A binder to this site on bacterial 3-dehydroquinate dehydratase had to reconcile different kinds of chemistry. Exposed phenylalanines and an isoleucine offered a nonpolar surface, but beside them lay charged side chains and backbone groups that would be costly to bury without polar partners. All binding effects and structures described here were predicted by computation, and none was measured.

Target sequence: MKKVLMMHGPSHNMFGHRDKNLYGTVTYEEINRKMEETAKELGLELEIFQSNHEGDFIDKVQEAFFQKVDAVIANPGGWTNSSIAVKDALDILTCPRVEVHMSNVFKKHNGTAQAETAKTATGVIIGFGAEAYCLALQAVAAILKD

Starting antibody Fv: VH: QVQLQQPGTDLVKPGASVKLSCKASGYDFTKGVIHWVKQRPGQGLEWIGNIFPNSGKTNQNEKFKNKATLTVDKSSSTAYMHLSSLTSEDSAVYYCAIDAQRDDYWGQGTTLTVSS VL: DIVMTQSQKFMSTSVGDRVSVTCKASQNIGSFLAWYQQKPGQSPKALIYSASNRYSGVPDRFTGSGSGTDFTLTISDVQSEDLTEYFCEQYSKLPPTFGGGTKLEIK

Predicted starting complex, target first:
């Protein structure tokens, strides 16, 4: 069974719990529950990770590499532009990596809102809100097809 | 096609040092991890350590911590292993291998002979 | 260090047979086990990762199974090119360690 790691970035545990205009009304727990259901339907073994700490995120990427995880779905949040260290860690991965952002980051700040970690991802899903996560699982399943 | 080029043989005297090379081609050297593995004739495989080519960070088997030093030259896509204070126990085939997570590429090995 | 034991150093088989190579870890390694093939005078070739996943290009006659401490590489419909040596490797804990190897020979 193919192994997929979902990595949530800083404050993503607060989805649905704070500032609903920015984080939406779908909770972090509901996103994860739907991902688990979708992964099961797709025959994928899913692990879900979240941390507010850059070092934990980096360590988890390295663990996924050595454990030979088959694909990574990552929403690095603000670290996409603010952390060269997170970008360098993600760049070690050779498996399919799908980057997710709930908002369309290119609509912000006249194009200055770049997604630096996305530049080396296999694919990117942005602007679909909470649906982006299950869409990413579908994308991973398609890439990993038997 | 990914290739790892290692010199085929090297002959050195006891007490000397040697620097073994491993040149990668057809591979993005910023990805994955490079491992070094020792194999003595008719014996099993022994992990020496690894190096992340992008950062230069290493992990090393405690058994080899005073024996082997791992480095990379990103501009030439080449990994190096420096072996010091050579003894007959160091006579072996030394492999470099790219660990590309779900792909695995090996050099053909360098046969090191330590003889007086 | 985690000791990997391949209790059968040599195994006899015939082309077309089914053969199983075993590997035992000295402690629980989950599924963090790889299998390698090595032909005389050649470098190792990776066959299996995560105990049961084939590397790309590995024929489907090679199957891996097991978890925890007991692992098996099964070769169905053995081909003449399969009559060589096989090693297991644990990569659960540093340092990664290898089994002593099992050589498949013609019966």
């Amino acid at each position: 069974m193919k192994k997929v790691l979902m990595m949530h970035g800083p404050s993503h545990n607060m989805f649905g719990h704070r500032d609903k205009n920015l984080y939406g009304t779908v909770t972090y727990e509901e996103i994860n529950r739907k991902m688990e259901e979708t992964a099961k339907e797709l025959g994928l073994e899913l692990e879900i990770f979240q941390s507010n700490h850059e070092g934990d995120f980096i360590d988890k990427v390295q663990e996924a590499f050595f454990q030979k995880v088959d694909a990574v779905i990552a929403n690095p949040g603000g670290w996409t532009n603010s952390s060269i260290a997170v970008k360098d860690a993600l760049d070690i991965l050779t498996c399919p990596r799908v980057e997710v952002h709930m908002s369309n980051v290119f609509k912000k700040h006249n194009g200055t809102a770049q997604a630096e970690t996305a530049k080396t991802a296999t694919g990117v899903i942005i602007g679909f809100g909470a649906e982006a996560y299950c869409l990413a699982l579908q994308a991973v399943a398609a890439i990993l097809k038997d | 096609q990914v290739q790892l080029q290692q010199p085929g043989t090297d002959l050195v005297k006891p007490g000397a040092s040697v620097k073994l090379s491993c040149k990668a081609s057809g591979y993005d050297f910023t990805k994955g991890v490079i491992h070094w593995v020792k194999q003595r004739p008719g014996q099993g495989l022994e992990w020496i350590g690894n190096i992340f080519p992008n950062s230069g960070k290493t992990n090393q088997n405690e058994k080899f911590k005073n024996k082997a030093t791992l480095t990379v030259d990103k501009s030439s896509s080449t990994a190096y292993m420096h072996l010091s204070s050579l003894t007959s126990e160091d006579s072996a085939v030394y492999y470099c291998a790219i660990d590309a997570q779900r792909d695995d590429y090996w050099g053909q090995g360098t046969t090191l002979t330590v003889s007086s | 260090d985690i000791v990997m034991t391949q209790s059968q150093k040599f195994m006899s088989t015939s082309v077309g047979d089914r053969v199983s190579v075993t590997c035992k870890a000295s402690q629980n390694i989950g599924s963090f086990l790889a299998w390698y093939q090595q032909k005389p005078g050649q470098s190792p070739k990776a066959l299996i990762y995560s105990a049961s996943n084939r590397y790309s290009g590995v024929p489907d006659r090679f199957t891996g199974s097991g978890s925890g401490t007991d692992f098996t590489l099964t070769i169905s419909d053995v081909q003449s090119e399969d009559l060589t040596e096989y090693f297991c490797e644990q990569y659960s804990k540093l340092p990664p360690t290898f089994g002593g190897g099992t050589k498949l020979e013609i019966k």

Residues are numbered sequentially along each chain rather than by an antibody scheme. Binder residues are marked heavy or light, and unmarked residues belong to the target. Each trial altered the working design, meaning the best found up to that point.

## Trial 1

Heavy R102→Y + light Y55→L replaced an arginine that formed a salt bridge with D70 and a tyrosine that grazed K68. The pair was predicted to be very harmful, and the antibody could no longer be placed reliably. Losing the charge opposite D70 was a plausible cause, though neither change was tested alone.

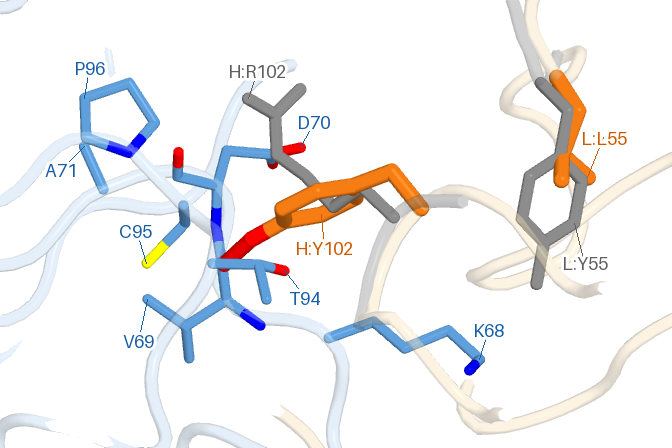
Heavy R102→Y + light Y55→L, with old side chains in gray, new ones in orange, and target residues, including K68 and D70, in blue. In every panel, a dashed line is a polar contact in that particular model; the description keeps to bonds found in a majority of the models.

## Trial 2

In heavy A100→L + heavy R102→K, the alanine had lain against T94, while the arginine had paired with D70 but sat near the like charge of K2. These changes were predicted to be helpful and entered the working design. Leucine preserved the packing and backbone hydrogen bond with T94. Lysine kept the salt bridge, bonded to the K68 backbone and no longer approached K2. Reduced repulsion or fuller cover of T94 may have contributed.

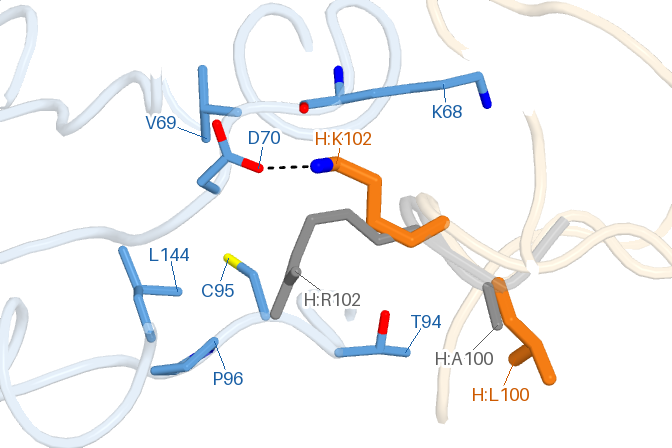
Heavy A100→L + heavy R102→K beside target K68, D70 and T94.

## Trial 3

Heavy F52→Y + heavy L100→F altered the ring resting on Q62, F66 and I92 and the leucine against T94. The combination was predicted to be harmful. Both new residues kept the same partners, so the contacts did not explain the decline.

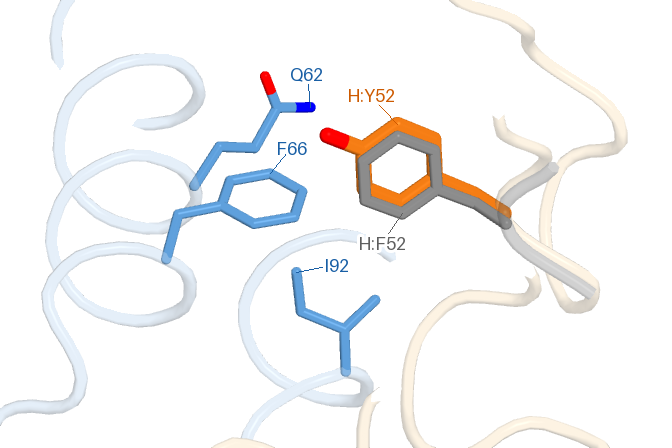
Heavy F52→Y among target Q62, F66 and I92.

## Trial 4

Heavy K31→R + heavy L100→F changed two neighbours of T94, of which the lysine also bonded to the backbones of D91 and L93. The predicted effect was harmful. Arginine lost the D91 bond, while phenylalanine retained the leucine's contacts. Suspicion fell on heavy F100, shared with the previous trial, but it was never isolated.

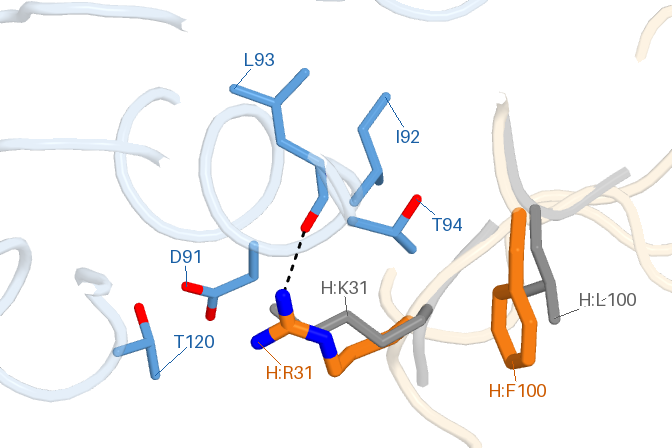
Heavy K31→R + heavy L100→F near target D91, L93 and T94.

## Trial 5

Before heavy G32→R + light F32→L, the glycine had made a backbone-to-backbone hydrogen bond with I92, and the phenylalanine had leaned on Q67. The changes were predicted to be severely harmful, leaving no dependable model of the complex. So close a backbone approach may have left no room for arginine.

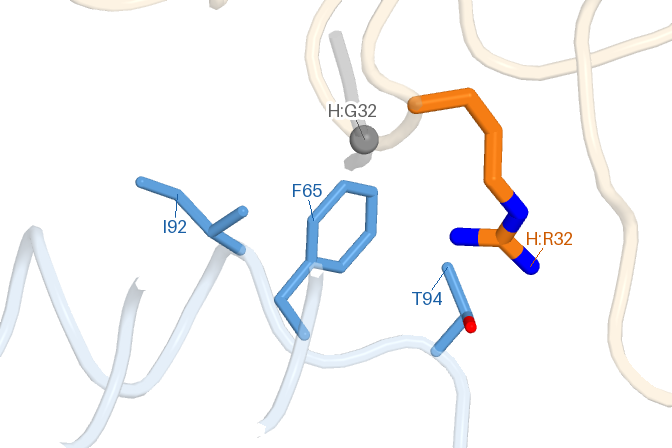
Heavy G32→R with target F65, I92 and T94.

## Trial 6

Heavy V33→S + light Y91→H + light S92→Y replaced a valine against F65 and F66, a tyrosine that only brushed F66 and K68, and a serine without a lasting contact. Predicted to be helpful, all three were carried forward. Histidine bonded to the backbones of F66 and Q67, and light Y92 made a backbone hydrogen bond with Q67. Heavy S33 stayed on F65, while heavy H35 and heavy N50 now met F66. The smaller side chains may have let this helix settle closer.

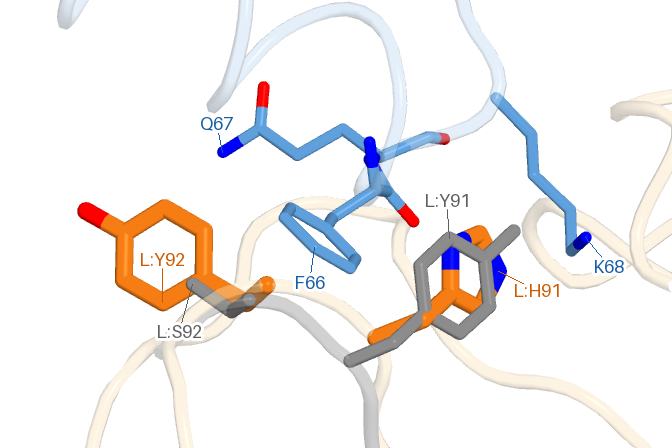
Light Y91→H + light S92→Y beside target F66, Q67 and K68, with the old binder laid onto the new pose.

## Trial 7

Heavy S33→F + heavy F52→I involved the serine on F65 and the ring spanning F65, F66 and I92. This rearrangement was predicted to be harmful. The new phenylalanine reached Q62, F65, F66 and I92, but isoleucine touched only I92, and heavy H35 and heavy N50 lost F66. The relocated ring apparently could not replace the packing it disturbed.

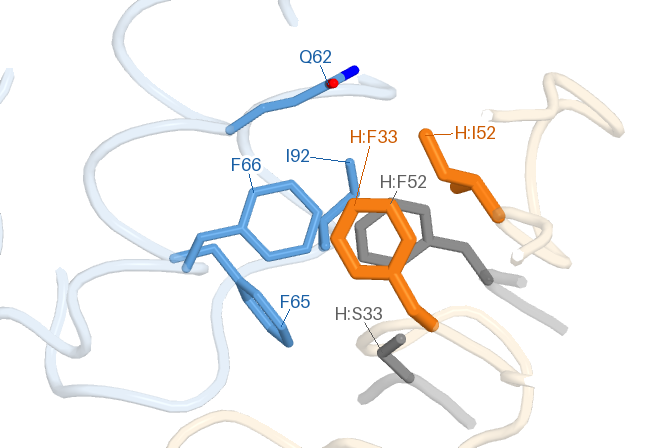
Heavy S33→F + heavy F52→I against target Q62, F65, F66 and I92.

## Trial 8

Light F32→L + light Y92→P exchanged a ring lying on K3 and Q67 and a tyrosine with a backbone hydrogen bond to Q67. Together they were predicted to be harmful. Leucine retained only Q67, and proline had no stable contact. The shorter reach of leucine and proline's constrained backbone, which lacks an amide hydrogen, were both possible causes.

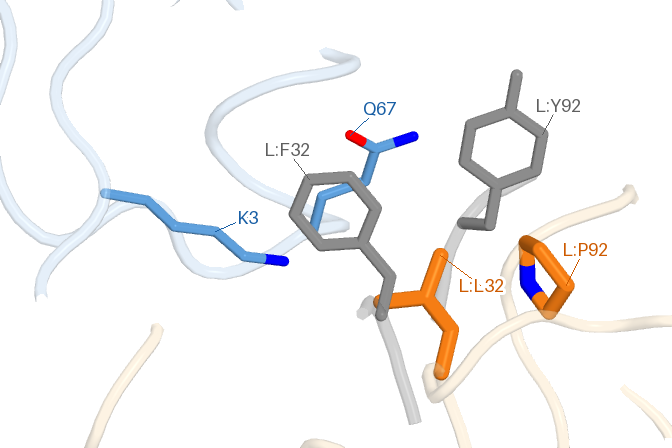
Light F32→L + light Y92→P near target K3 and Q67.

## Trial 9

In heavy S33→G + light Y92→P, the outgoing residues had packed against F65 and bonded to Q67, respectively. A strongly harmful effect was predicted. Glycine scarcely reached F65, proline touched Q67 without a hydrogen bond, and light H91 lost its bond to the Q67 backbone. The modelled grip on the helix probably loosened from both chains.

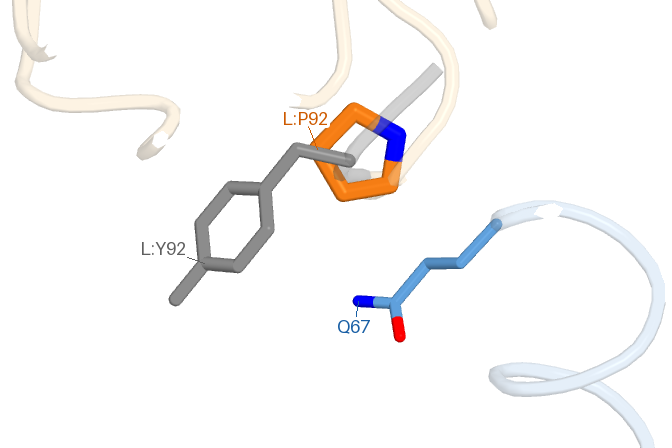
Light Y92→P beside target Q67.

## Trial 10

Heavy T30→N + heavy K57→W acted at the rim, where the threonine had no persistent partner and the lysine just reached Q62. The pair was predicted to be helpful and joined the working design. Tryptophan lay against I58, heavy F52 regained Q62, and heavy N59 bonded to Q62, although light H91 lost its Q67 backbone bond. Since asparagine only grazed D91, the new nonpolar contact seemed the likelier contributor, though the changes were not separated.

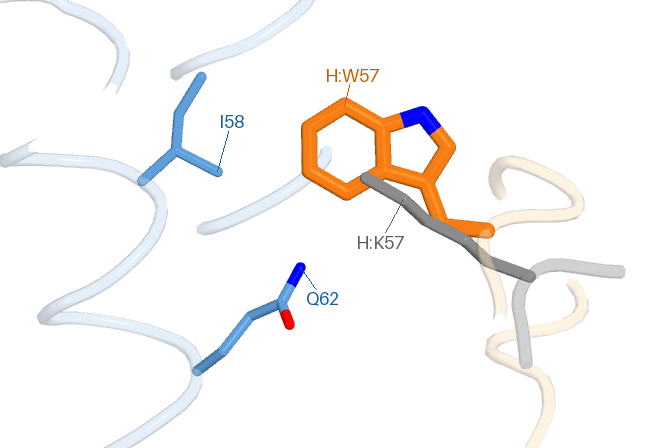
Heavy K57→W with target I58 and Q62.

## Trial 11

Light I29→V + light F32→Y altered an isoleucine with no regular target contact and the ring on K3 and Q67. The result was predicted to be harmful. Valine stayed clear of the target and tyrosine kept both partners, leaving no evident explanation at the interface.

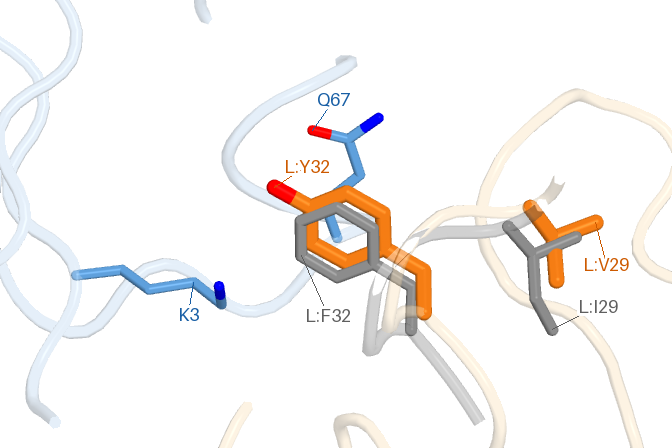
Light I29→V + light F32→Y near target K3 and Q67.

## Trial 12

Heavy S55→A + light F32→Y paired the same ring change, over K3 and Q67, with replacement of a serine that skimmed D88. This was predicted to be harmless but about neutral, so the working design stood. Alanine packed against D88, and tyrosine again kept its partners. The added hydroxyl thus seemed tolerable, implicating light I29→V in the previous trial unless alanine had offset a cost here.

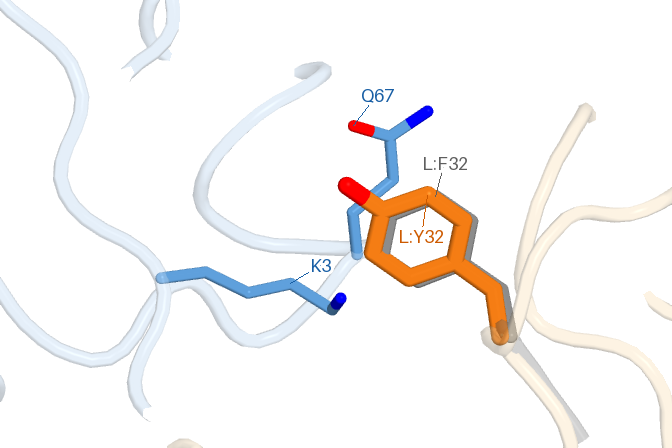
Light F32→Y against target K3 and Q67.

## Trial 13

Heavy S33→A + heavy F52→W changed the serine on F65 and the ring covering Q62, F65, F66 and I92. The combination was predicted to be very harmful. Alanine held F65, but tryptophan missed F66, and the bonds from heavy G32 to I92 and heavy N59 to Q62 disappeared. The larger ring may have pushed its neighbours away from the target.

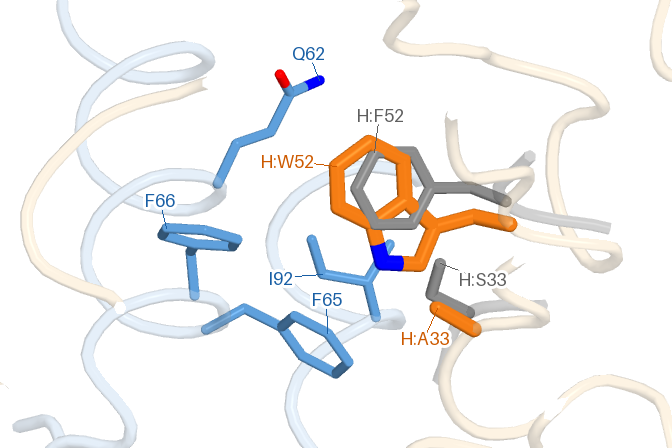
Heavy S33→A + heavy F52→W among target Q62, F65, F66 and I92.

## Trial 14

Light H91→Y + light Y92→N replaced the histidine bonded to the F66 backbone and the tyrosine bonded to Q67. The prediction marked this as harmful. Both bonds vanished, although the restored light Y91 packed along F66, Q67 and K68, and asparagine brushed Q67. Packing alone appeared to be a poor substitute for polar pairing here.

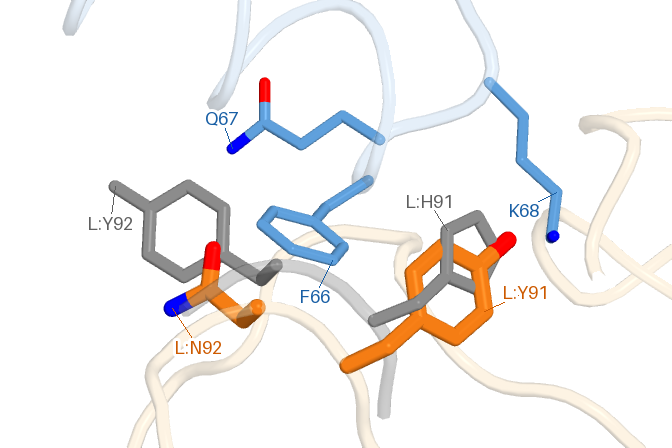
Light H91→Y + light Y92→N beside target F66, Q67 and K68.

## Trial 15

Heavy N54→S + heavy D99→E + light H91→K altered the polar partners of the D88 backbone, the K68 charge and the F66 backbone, respectively. The set was predicted to be severely harmful, and no trustworthy binding geometry emerged. Lysine may have been repelled by K68, or glutamate may have been too long, but the cause remained unresolved.

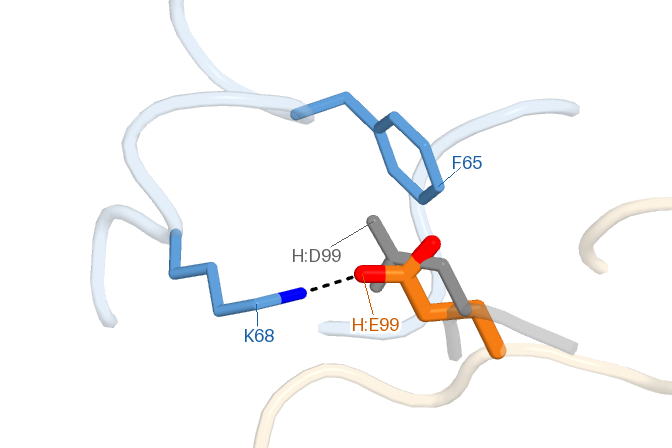
Heavy D99→E with target F65 and K68.

## Trial 16

In heavy S55→A + heavy D99→T + light F32→W, the serine had grazed D88, the aspartate had touched F65 and paired with K68, and the ring had covered K3 and Q67. The changes were predicted to be harmful. Tryptophan added V69 and the light chain gained hydrogen bonds, but threonine met K68 without a salt bridge, and the backbone bonds to I92 and D88 were lost. These losses probably outweighed the gains.

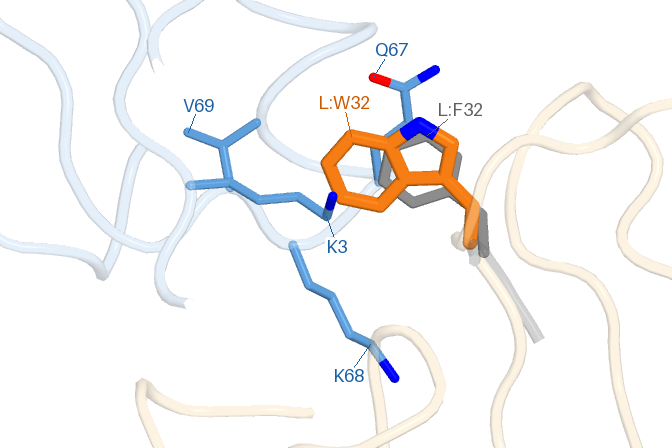
Light F32→W near target K3, Q67, K68 and V69.

## Trial 17

Light S31→F + light L94→G replaced a serine in faint contact with K3 and a leucine against F66. Predicted to be very harmful, the pair gave no reliable placement on the target. Uncovering F66 or crowding K3 could have been responsible.

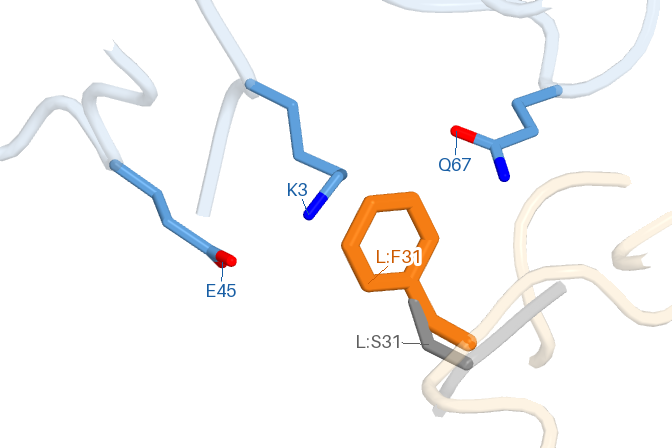
Light S31→F near target K3, E45 and Q67, with the variant laid onto the earlier design's pose.

## The resulting design and the site's preferences

The best design was that of trial 10, predicted to be far better than the start. It carried heavy T30→N + heavy V33→S + heavy K57→W + heavy A100→L + heavy R102→K + light Y91→H + light S92→Y.

Final sequence: VH: QVQLQQPGTDLVKPGASVKLSCKASGYDFNKGSIHWVKQRPGQGLEWIGNIFPNSGWTNQNEKFKNKATLTVDKSSSTAYMHLSSLTSEDSAVYYCAIDLQKDDYWGQGTTLTVSS VL: DIVMTQSQKFMSTSVGDRVSVTCKASQNIGSFLAWYQQKPGQSPKALIYSASNRYSGVPDRFTGSGSGTDFTLTISDVQSEDLTEYFCEQHYKLPPTFGGGTKLEIK

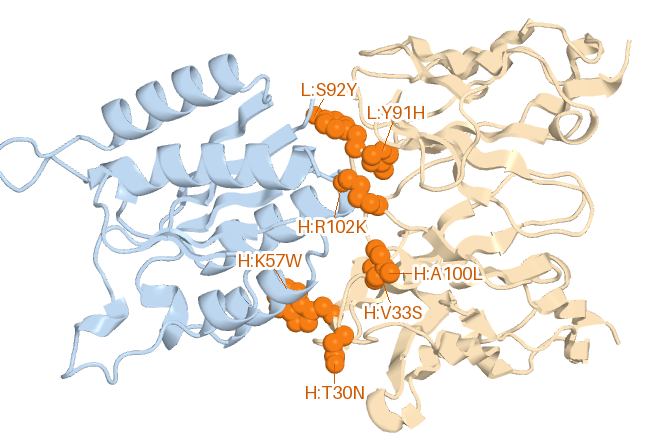
The whole final complex, with the target in pale blue, the binder in pale orange, and side chains that differ from the start as orange spheres.

Because changes always came in groups, preferences at single positions remained inferences. The predictions favored close, uncrowded packing around F65, F66 and I92, with phenylalanine at heavy 52, serine at heavy 33, leucine at light 94 and glycine at heavy 32 for the backbone approach. Around this centre they favored tryptophan at heavy 57 over I58, leucine at heavy 100 on T94, and phenylalanine, or possibly tyrosine, at light 32.

At the polar edge, they favored complementary charges, with heavy D99 opposite K68 and heavy K102 opposite D70. They also favored hydrogen bonds involving the backbone, made by light H91 with F66, light Y92 with Q67, and the never-varied heavy Q101 with K68, T94 and C95. The changes to avoid, on the same predictions, were those that removed either salt bridge, added bulk at heavy 32 or heavy 52, put phenylalanine at heavy 33 or heavy 100, placed proline at light 92, or reduced a packing residue to glycine.